The target was ribonuclease P protein component 4, from Archaea.

Target sequence: MRKKQKDWAKDMAFQRIERLFELADQEFETHPGRSNRYVWLARRIGMRYRVRIPQELKEKMCKHCHAYLVQGVTARTRLRGDYITTTCLACGEHIRRPY

Starting nanobody, numbered sequentially along the chain: EVQLVESGGGLVQPGGSLRLSCAASGRGPKILAMAWYRQAPGKGRELVAGINTRGSTIYADSVKGRFTISRDNAKNTLYLQMNSLRPEDTAVYYCAADLYGDVRSLRNPRYEVDYWGQGTLVTVSS

Predicted structure:
Amino acid sequence: MRKKQKDWAKDMAFQRIERLFELADQEFETHPGRSNRYVWLARRIGMRYRVRIPQELKEKMCKHCHAYLVQGVTARTRLRGDYITTTCLACGEHIRRPY
Amino acid sequence: EVQLVESGGGLVQPGGSLRLSCAASGRGPKILAMAWYRQAPGKGRELVAGINTRGSTIYADSVKGRFTISRDNAKNTLYLQMNSLRPEDTAVYYCAADLYGDVRSLRNPRYEVDYWGQGTLVTVSS
């Protein structure tokens, strides 16, 4: 793929990723299963086109089961010592980051 | 695409037992809950039982104590053990897969389940 076509393809993939996370937020109240499908698809698009998902969006997706994370509904976050621990309530796995 | 295939239906006498199976295959997001629904002739589809990946279960009141839902995560297979069968259990039984994983949502008849199987007929008759 030529450099100009490669940059354009990555830009289009990034726009699709952003749109999928927007749709996941919009659909969550009525169709939460669709929200999970959208963020799962966004992850696959990022992998296919080698596009990094921005950190603010990655925090809305479980790194273990790829469910859409909504604090207080599908995710629970607590301070535990020197770490912030987020628990995905869909799969039960923990995500820790330093405080 | 996720595909669900049911098996194990048939004709059984009242008081008898059947075991239904549902095999899930194909590509897609992780299936966080699975369930059995049934539809008797002339009636709406109703929840029978559900189970999520965390082991939480839900049962319709009409089947509690008689039916047991289980899932083999290694084989990606859902089961329904049906004991003490009654004529009113006669229905087409459907396997369903849900991407959200909250089994309590399955009680809501307006809740949209993500994938359906083709159904397997269970007839309970003398």

All structures and effects on binding described here were predicted by a model, not measured.

The first mutant changed glutamate 112 to serine in the nanobody's CDR3. The glutamate lay against the target's His31, hydrogen-bonded to it, and formed a salt bridge with the target's Arg34. The change was predicted to be strongly deleterious, and the starting design remained the running best. The model could no longer place the nanobody reliably, probably because serine has neither the reach nor the charge to pair with Arg34.

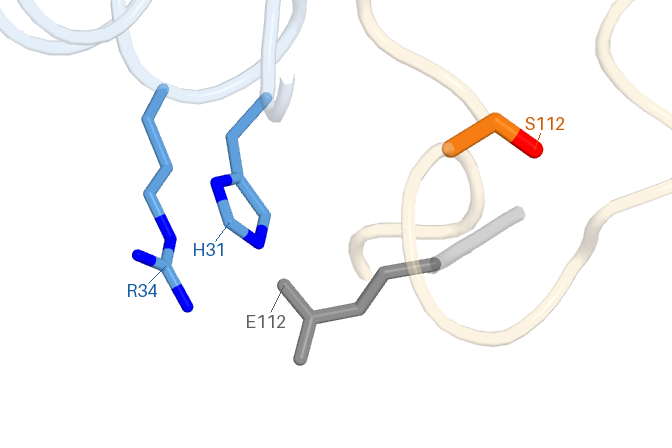
Glutamate 112 (gray) to serine (orange), overlaid on the earlier pose, with the target's His31 and Arg34 in blue. Only one of the repeated predictions is pictured each time, with dashes for its possible hydrogen bonds; the description keeps to bonds found in a majority of the models.

In CDR2, arginine 54 to asparagine replaced a residue that hydrogen-bonded to the backbone of the target's Leu89. Computed binding went down, and the arginine stayed. No dependable complex emerged. Asparagine can also donate hydrogen bonds, but it may be too short to reach this target loop.

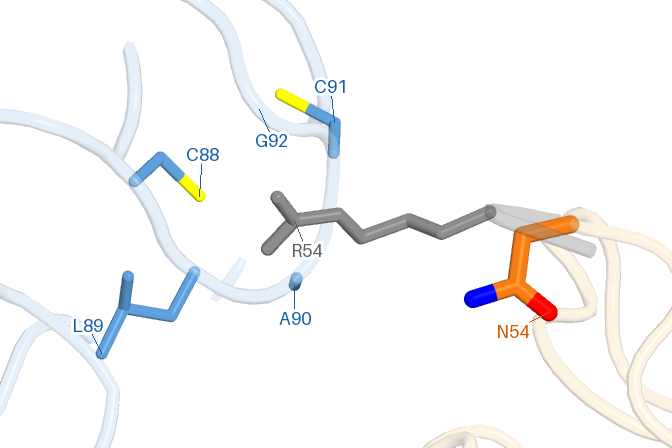
Arginine 54 to asparagine, beside target residues Cys88 through Gly92.

Tyrosine 115 to phenylalanine removed the hydroxyl from a CDR3 residue that only grazed the target's Arg37. This was predicted to be neutral and was not carried forward. Phenylalanine grazed Arg37 in the same way, while the nanobody's Tyr100 gained contact with the target's Thr74. The hydroxyl apparently contributed little in this design.

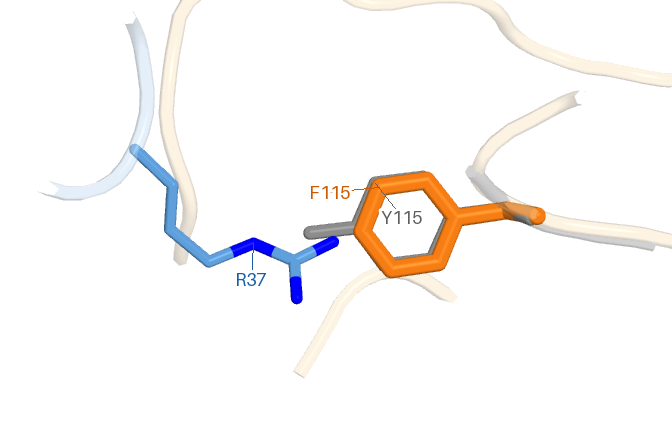
Tyrosine 115 to phenylalanine, with the target's Arg37.

The next mutant changed leucine 32 to phenylalanine in CDR1, where the leucine made only glancing contact with the target's Asn36 and Ala90. It scored above the starting design and became the running best. The ring rested against Cys65, Ala67 and Ala90 in the target's loops. These small, largely nonpolar residues probably offered a surface that a broad ring could cover better than leucine.

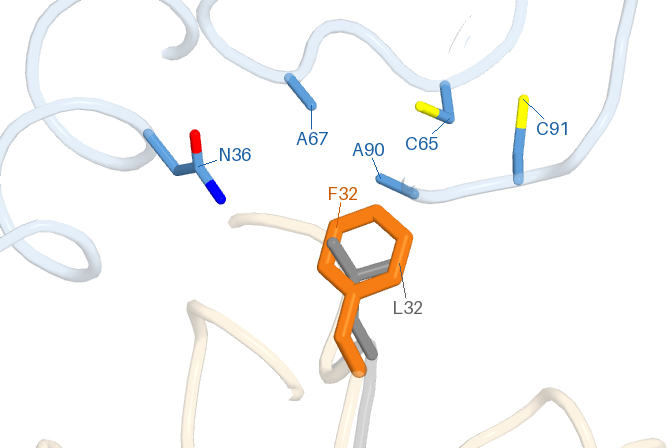
Leucine 32 to phenylalanine, among the target's Asn36, Cys65, Ala67, Ala90 and Cys91.

With Phe32 in place, arginine 27 was changed to methionine. This CDR1 arginine lay against the target's Trp40 and Arg44, which put like charges close together. The change was predicted to be highly damaging and was dropped. The resulting pose was too uncertain to show why. Any relief from repulsion may have been outweighed by losing arginine's fit against Trp40, since aromatic rings interact well with positive groups.

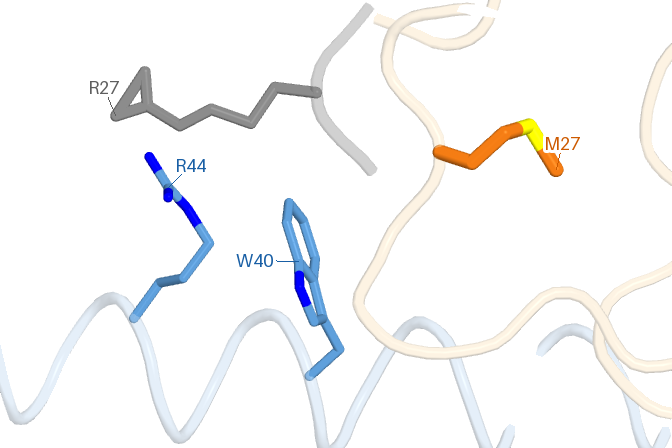
Arginine 27 to methionine, overlaid on the earlier pose, with the target's Trp40 and Arg44.

Glycine 28 to alanine added a methyl group to a CDR1 residue that just brushed the target's Trp40. Computed binding fell sharply, so the glycine was kept. The model found no convincing arrangement of the two proteins. Glycine permits backbone angles that alanine disfavors, and the loop may have needed them, or there may have been no room for the methyl.

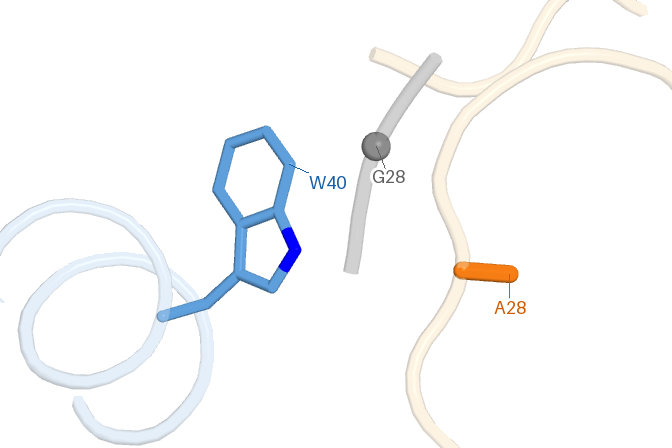
Glycine 28 to alanine, superimposed on the earlier pose, beside the target's Trp40.

In CDR3, tyrosine 100 to tryptophan enlarged a ring that sat against the target's Phe28 and Pro32. By the model, this mutant was less likely to bind than the running best, and it was set aside. Tryptophan kept those contacts and also reached the target's Val73 and Thr74. The contacts did not explain the decline, a reminder that touching more surface need not mean a better fit.

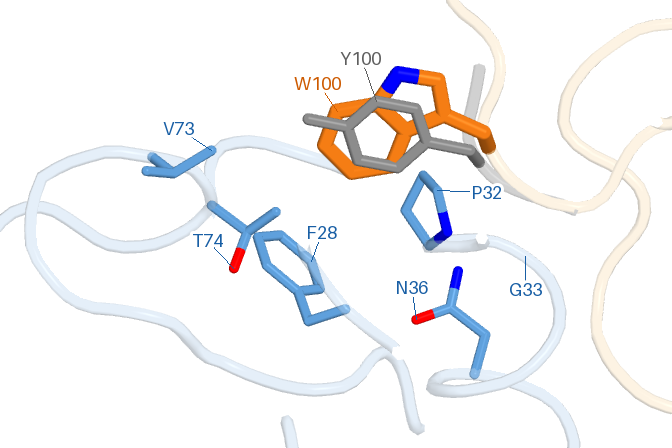
Tyrosine 100 to tryptophan, with target residues including Phe28, Pro32, Val73 and Thr74.

Leucine 99 to valine shortened the neighboring CDR3 residue, which lay over the target's Gly33 and made a backbone hydrogen bond to the target's Asn36. The mutant scored far below the running best, which stayed unchanged. Its placement on the target was unreliable. A glycine leaves a helix surface exposed, and leucine's length and shape may have covered that spot in a way valine's could not.

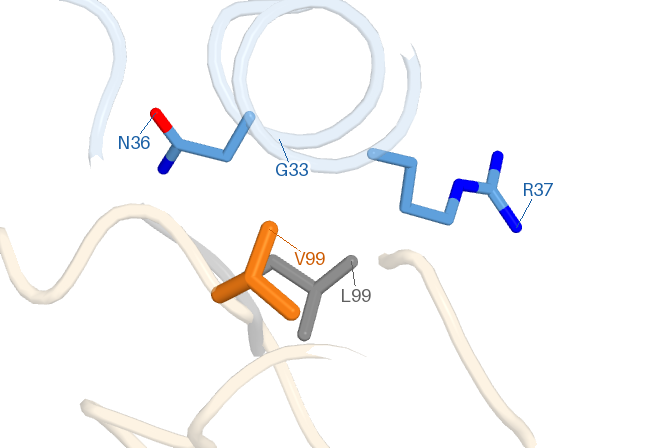
Leucine 99 to valine, near the target's Gly33, Asn36 and Arg37.

Back in CDR1, lysine 30 to tyrosine altered a residue in faint contact with the target's Cys65. The prediction was strongly deleterious, and the lysine was retained. With no trustworthy pose to inspect, the cause remained unclear, although a stiff, bulky ring may have been harder to accommodate than a flexible chain.

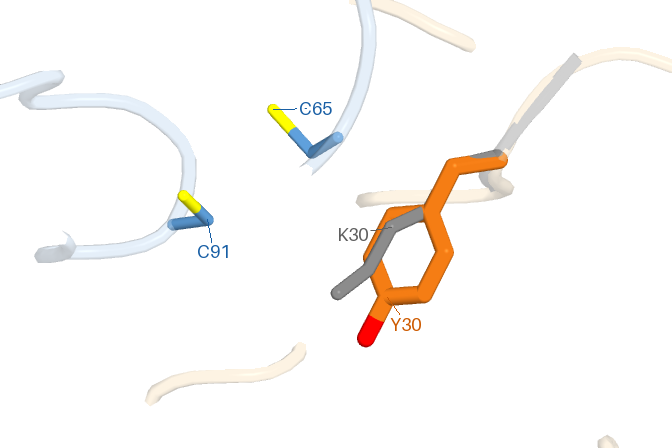
Lysine 30 to tyrosine, with the target's Cys65 and Cys91.

Serine 105 to arginine lengthened a CDR3 residue that had no consistent contact with the target. The change was predicted to be beneficial and joined Phe32 in the running best. Arginine hydrogen-bonded to the backbone of the target's Glu29 and leaned on its Pro32, although the nanobody's Glu112 lost its hydrogen bond to the target's His31. The long side chain probably bridged a gap that serine could not span.

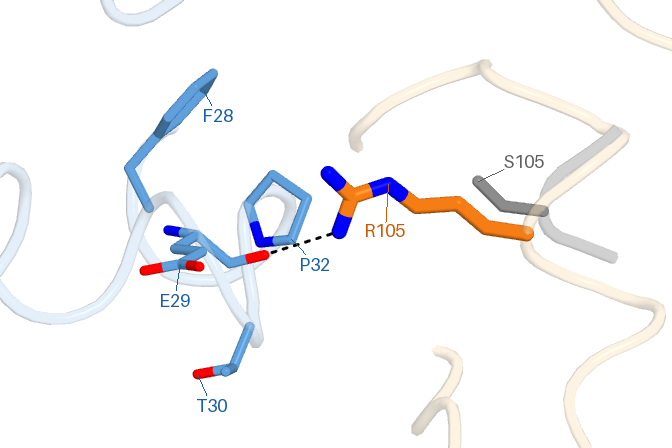
Serine 105 to arginine, beside the target's Phe28, Glu29, Thr30 and Pro32.

On this background, leucine 99 was changed to isoleucine. The leucine still covered the target's Gly33 and bonded through its backbone to the target's Asn36. Computed binding dropped steeply, and the change was discarded. Isoleucine kept those contacts and added the target's Arg37, to which the nanobody's Tyr115 now hydrogen-bonded. However, the nanobody's Arg105 lost its bond to the target's Glu29, and its Asp114 lost contact with Gly33. Branching next to the backbone may have shifted the rest of CDR3.

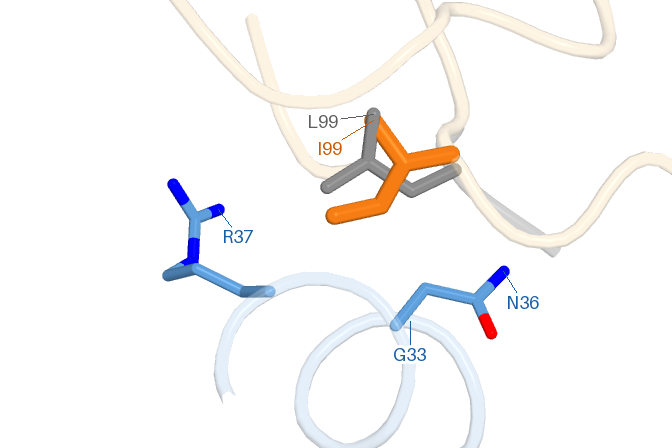
Leucine 99 to isoleucine, with the target's Gly33, Asn36 and Arg37.

Leucine 99 to valine was then tried with Arg105 present, again replacing the residue that met the target's Gly33 and Asn36. It was predicted to be very damaging, and leucine stayed. As before, the model could not settle on a complex, which suggested that Arg105 did not make up for a poor fit at position 99.

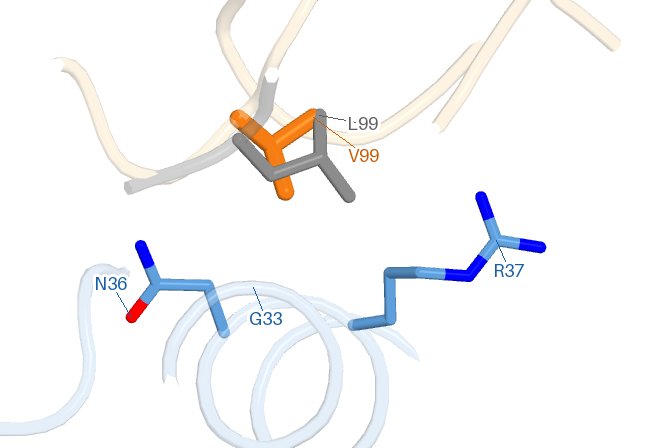
Leucine 99 to valine, shown against target residues Gly33, Asn36 and Arg37.

Glycine 101 to histidine placed a ring at a CDR3 position that had made no lasting contact with the target. Computed binding went up, and the running best now carried Phe32, Arg105 and His101. The histidine nestled against the target's Thr74, Leu89 and Ala90, probably filling space left empty between those loops. Elsewhere in the nanobody, Arg54 gained contact with the target's Cys91, Glu112 recovered its hydrogen bond to the target's His31, and Tyr115 bonded to the target's Arg37. The nanobody's Asp114 eased away from the target's Gly33.

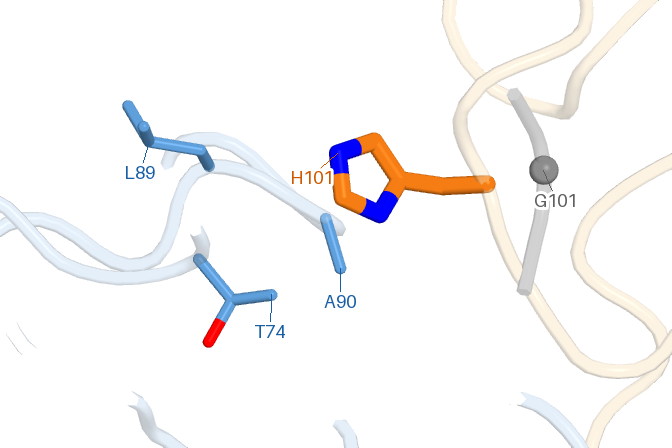
Glycine 101 to histidine, among the target's Thr74, Leu89 and Ala90.

Leucine 99 to glutamine put a polar side chain where leucine now touched the target's Gly33 and Arg37, while still bonding through its backbone to Asn36. The model rated this mutant much less likely to bind, and it was not kept. It yielded no credible pose. Glutamine does not branch next to the backbone, so branching alone could not account for the results here. The site seemed to need both leucine's shape and its nonpolar character.

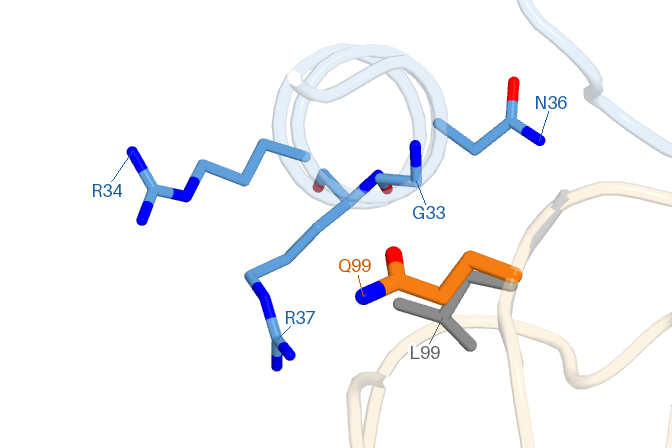
Leucine 99 to glutamine, overlaid on the earlier pose, with the target's Gly33, Arg34, Asn36 and Arg37.

In CDR1, proline 29 to methionine replaced a residue seated against the target's Arg37 and Trp40. This mutant scored far below the running best and was dropped. Its position on the target was uncertain. Proline restrains the backbone and sits well against aromatic rings, and a flexible methionine may have lost both advantages.

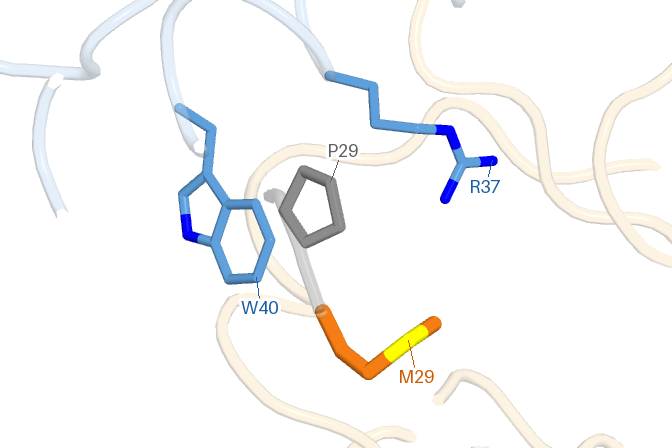
Proline 29 to methionine, superimposed on the earlier pose, with the target's Arg37 and Trp40.

Tyrosine 100 to methionine removed the CDR3 ring that by now contacted the target's Phe28, Pro32 and Thr74. The change was predicted to be deleterious, so tyrosine remained. Methionine kept Phe28 and Pro32 but exchanged Thr74 for the target's Gly33. The nanobody's His101 gained a hydrogen bond to the backbone of the target's Leu89, and its Asp114 gained a salt bridge with the target's Arg37, while its Arg105 came away from Pro32. Taken with the tryptophan result, this suggested that the site suited a ring of tyrosine's size.

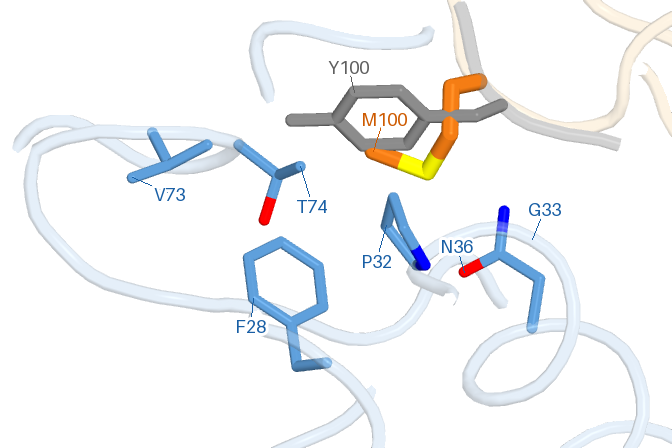
Tyrosine 100 to methionine, with target residues including Phe28, Pro32, Gly33 and Thr74.

Proline 29 to tryptophan brought a large aromatic group to the CDR1 position that rested on the target's Arg37 and Trp40. Computed binding went down markedly, and the proline was kept. No well-defined complex was predicted. Tryptophan can in principle stack on either target residue, but this result, like that for methionine, pointed to a need for proline's compactness and rigidity.

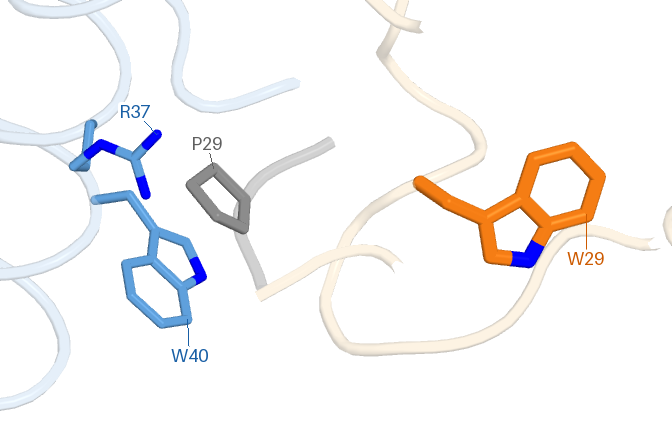
Proline 29 to tryptophan, overlaid on the earlier pose, beside the target's Arg37 and Trp40.

Aspartate 114 to methionine removed a negative charge from CDR3, where the aspartate lightly touched the target's Gly33 and Arg34. The mutant scored below the running best and was not adopted. Methionine made fuller contact with those residues, but the hydrogen bonds from the nanobody's Glu112 to the target's His31 and from its Tyr115 to the target's Arg37 disappeared. The added bulk may have disturbed its neighbors, and an acidic residue probably suited this arginine-rich surface better.

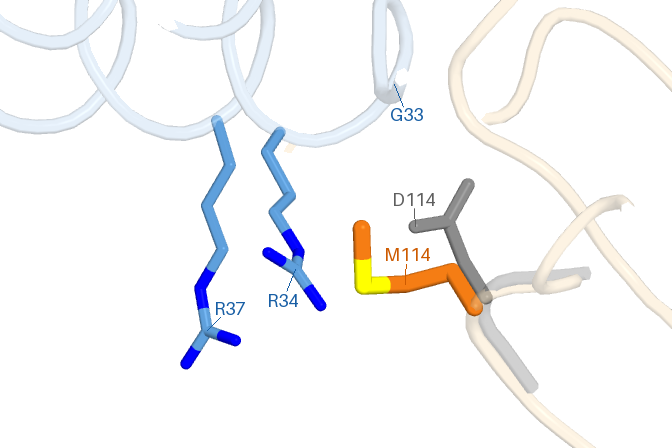
Aspartate 114 to methionine, with the target's Gly33, Arg34 and Arg37.

The best design overall combined leucine 32 to phenylalanine, serine 105 to arginine and glycine 101 to histidine. By the model, it was far more likely to bind than the starting nanobody, and its interface was predicted with confidence.

Final sequence: EVQLVESGGGLVQPGGSLRLSCAASGRGPKIFAMAWYRQAPGKGRELVAGINTRGSTIYADSVKGRFTISRDNAKNTLYLQMNSLRPEDTAVYYCAADLYHDVRRLRNPRYEVDYWGQGTLVTVSS

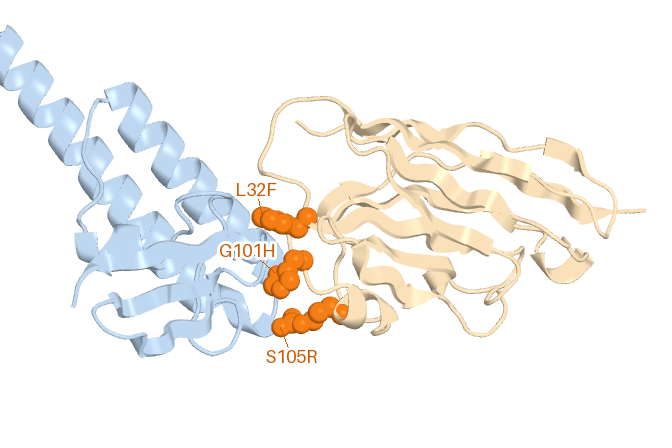
The whole final complex, with the target in pale blue, the nanobody in pale orange, and its changed side chains Phe32, His101 and Arg105 as orange spheres.

The predictions favored a binder that fitted closely along the target's largely helical stretch from Phe28 to Arg44. In CDR3, that meant leucine at 99 over the target's Gly33, tyrosine at 100 against its Phe28 and Pro32, and glutamate at 112 paired with its His31 and Arg34. In CDR1, it meant keeping Arg27, Gly28 and a compact, rigid Pro29 beside the target's Trp40. The target's loops around Ala67, Thr74 and Ala90 were best met by rings at binder positions 32 and 101, while long arginines at 54 and 105 reached the target's Leu89 backbone and Pro32, respectively.

Every predicted gain came from a larger side chain at a position that had made little or no contact, although added bulk at the binder's lightly engaged Gly28, Lys30 and Asp114 was disfavored. The predictions also argued against shortening the binder's Arg54 or Glu112, exchanging its Tyr100 for a larger ring or a flexible chain, and replacing its Leu99 even with a residue as similar as isoleucine.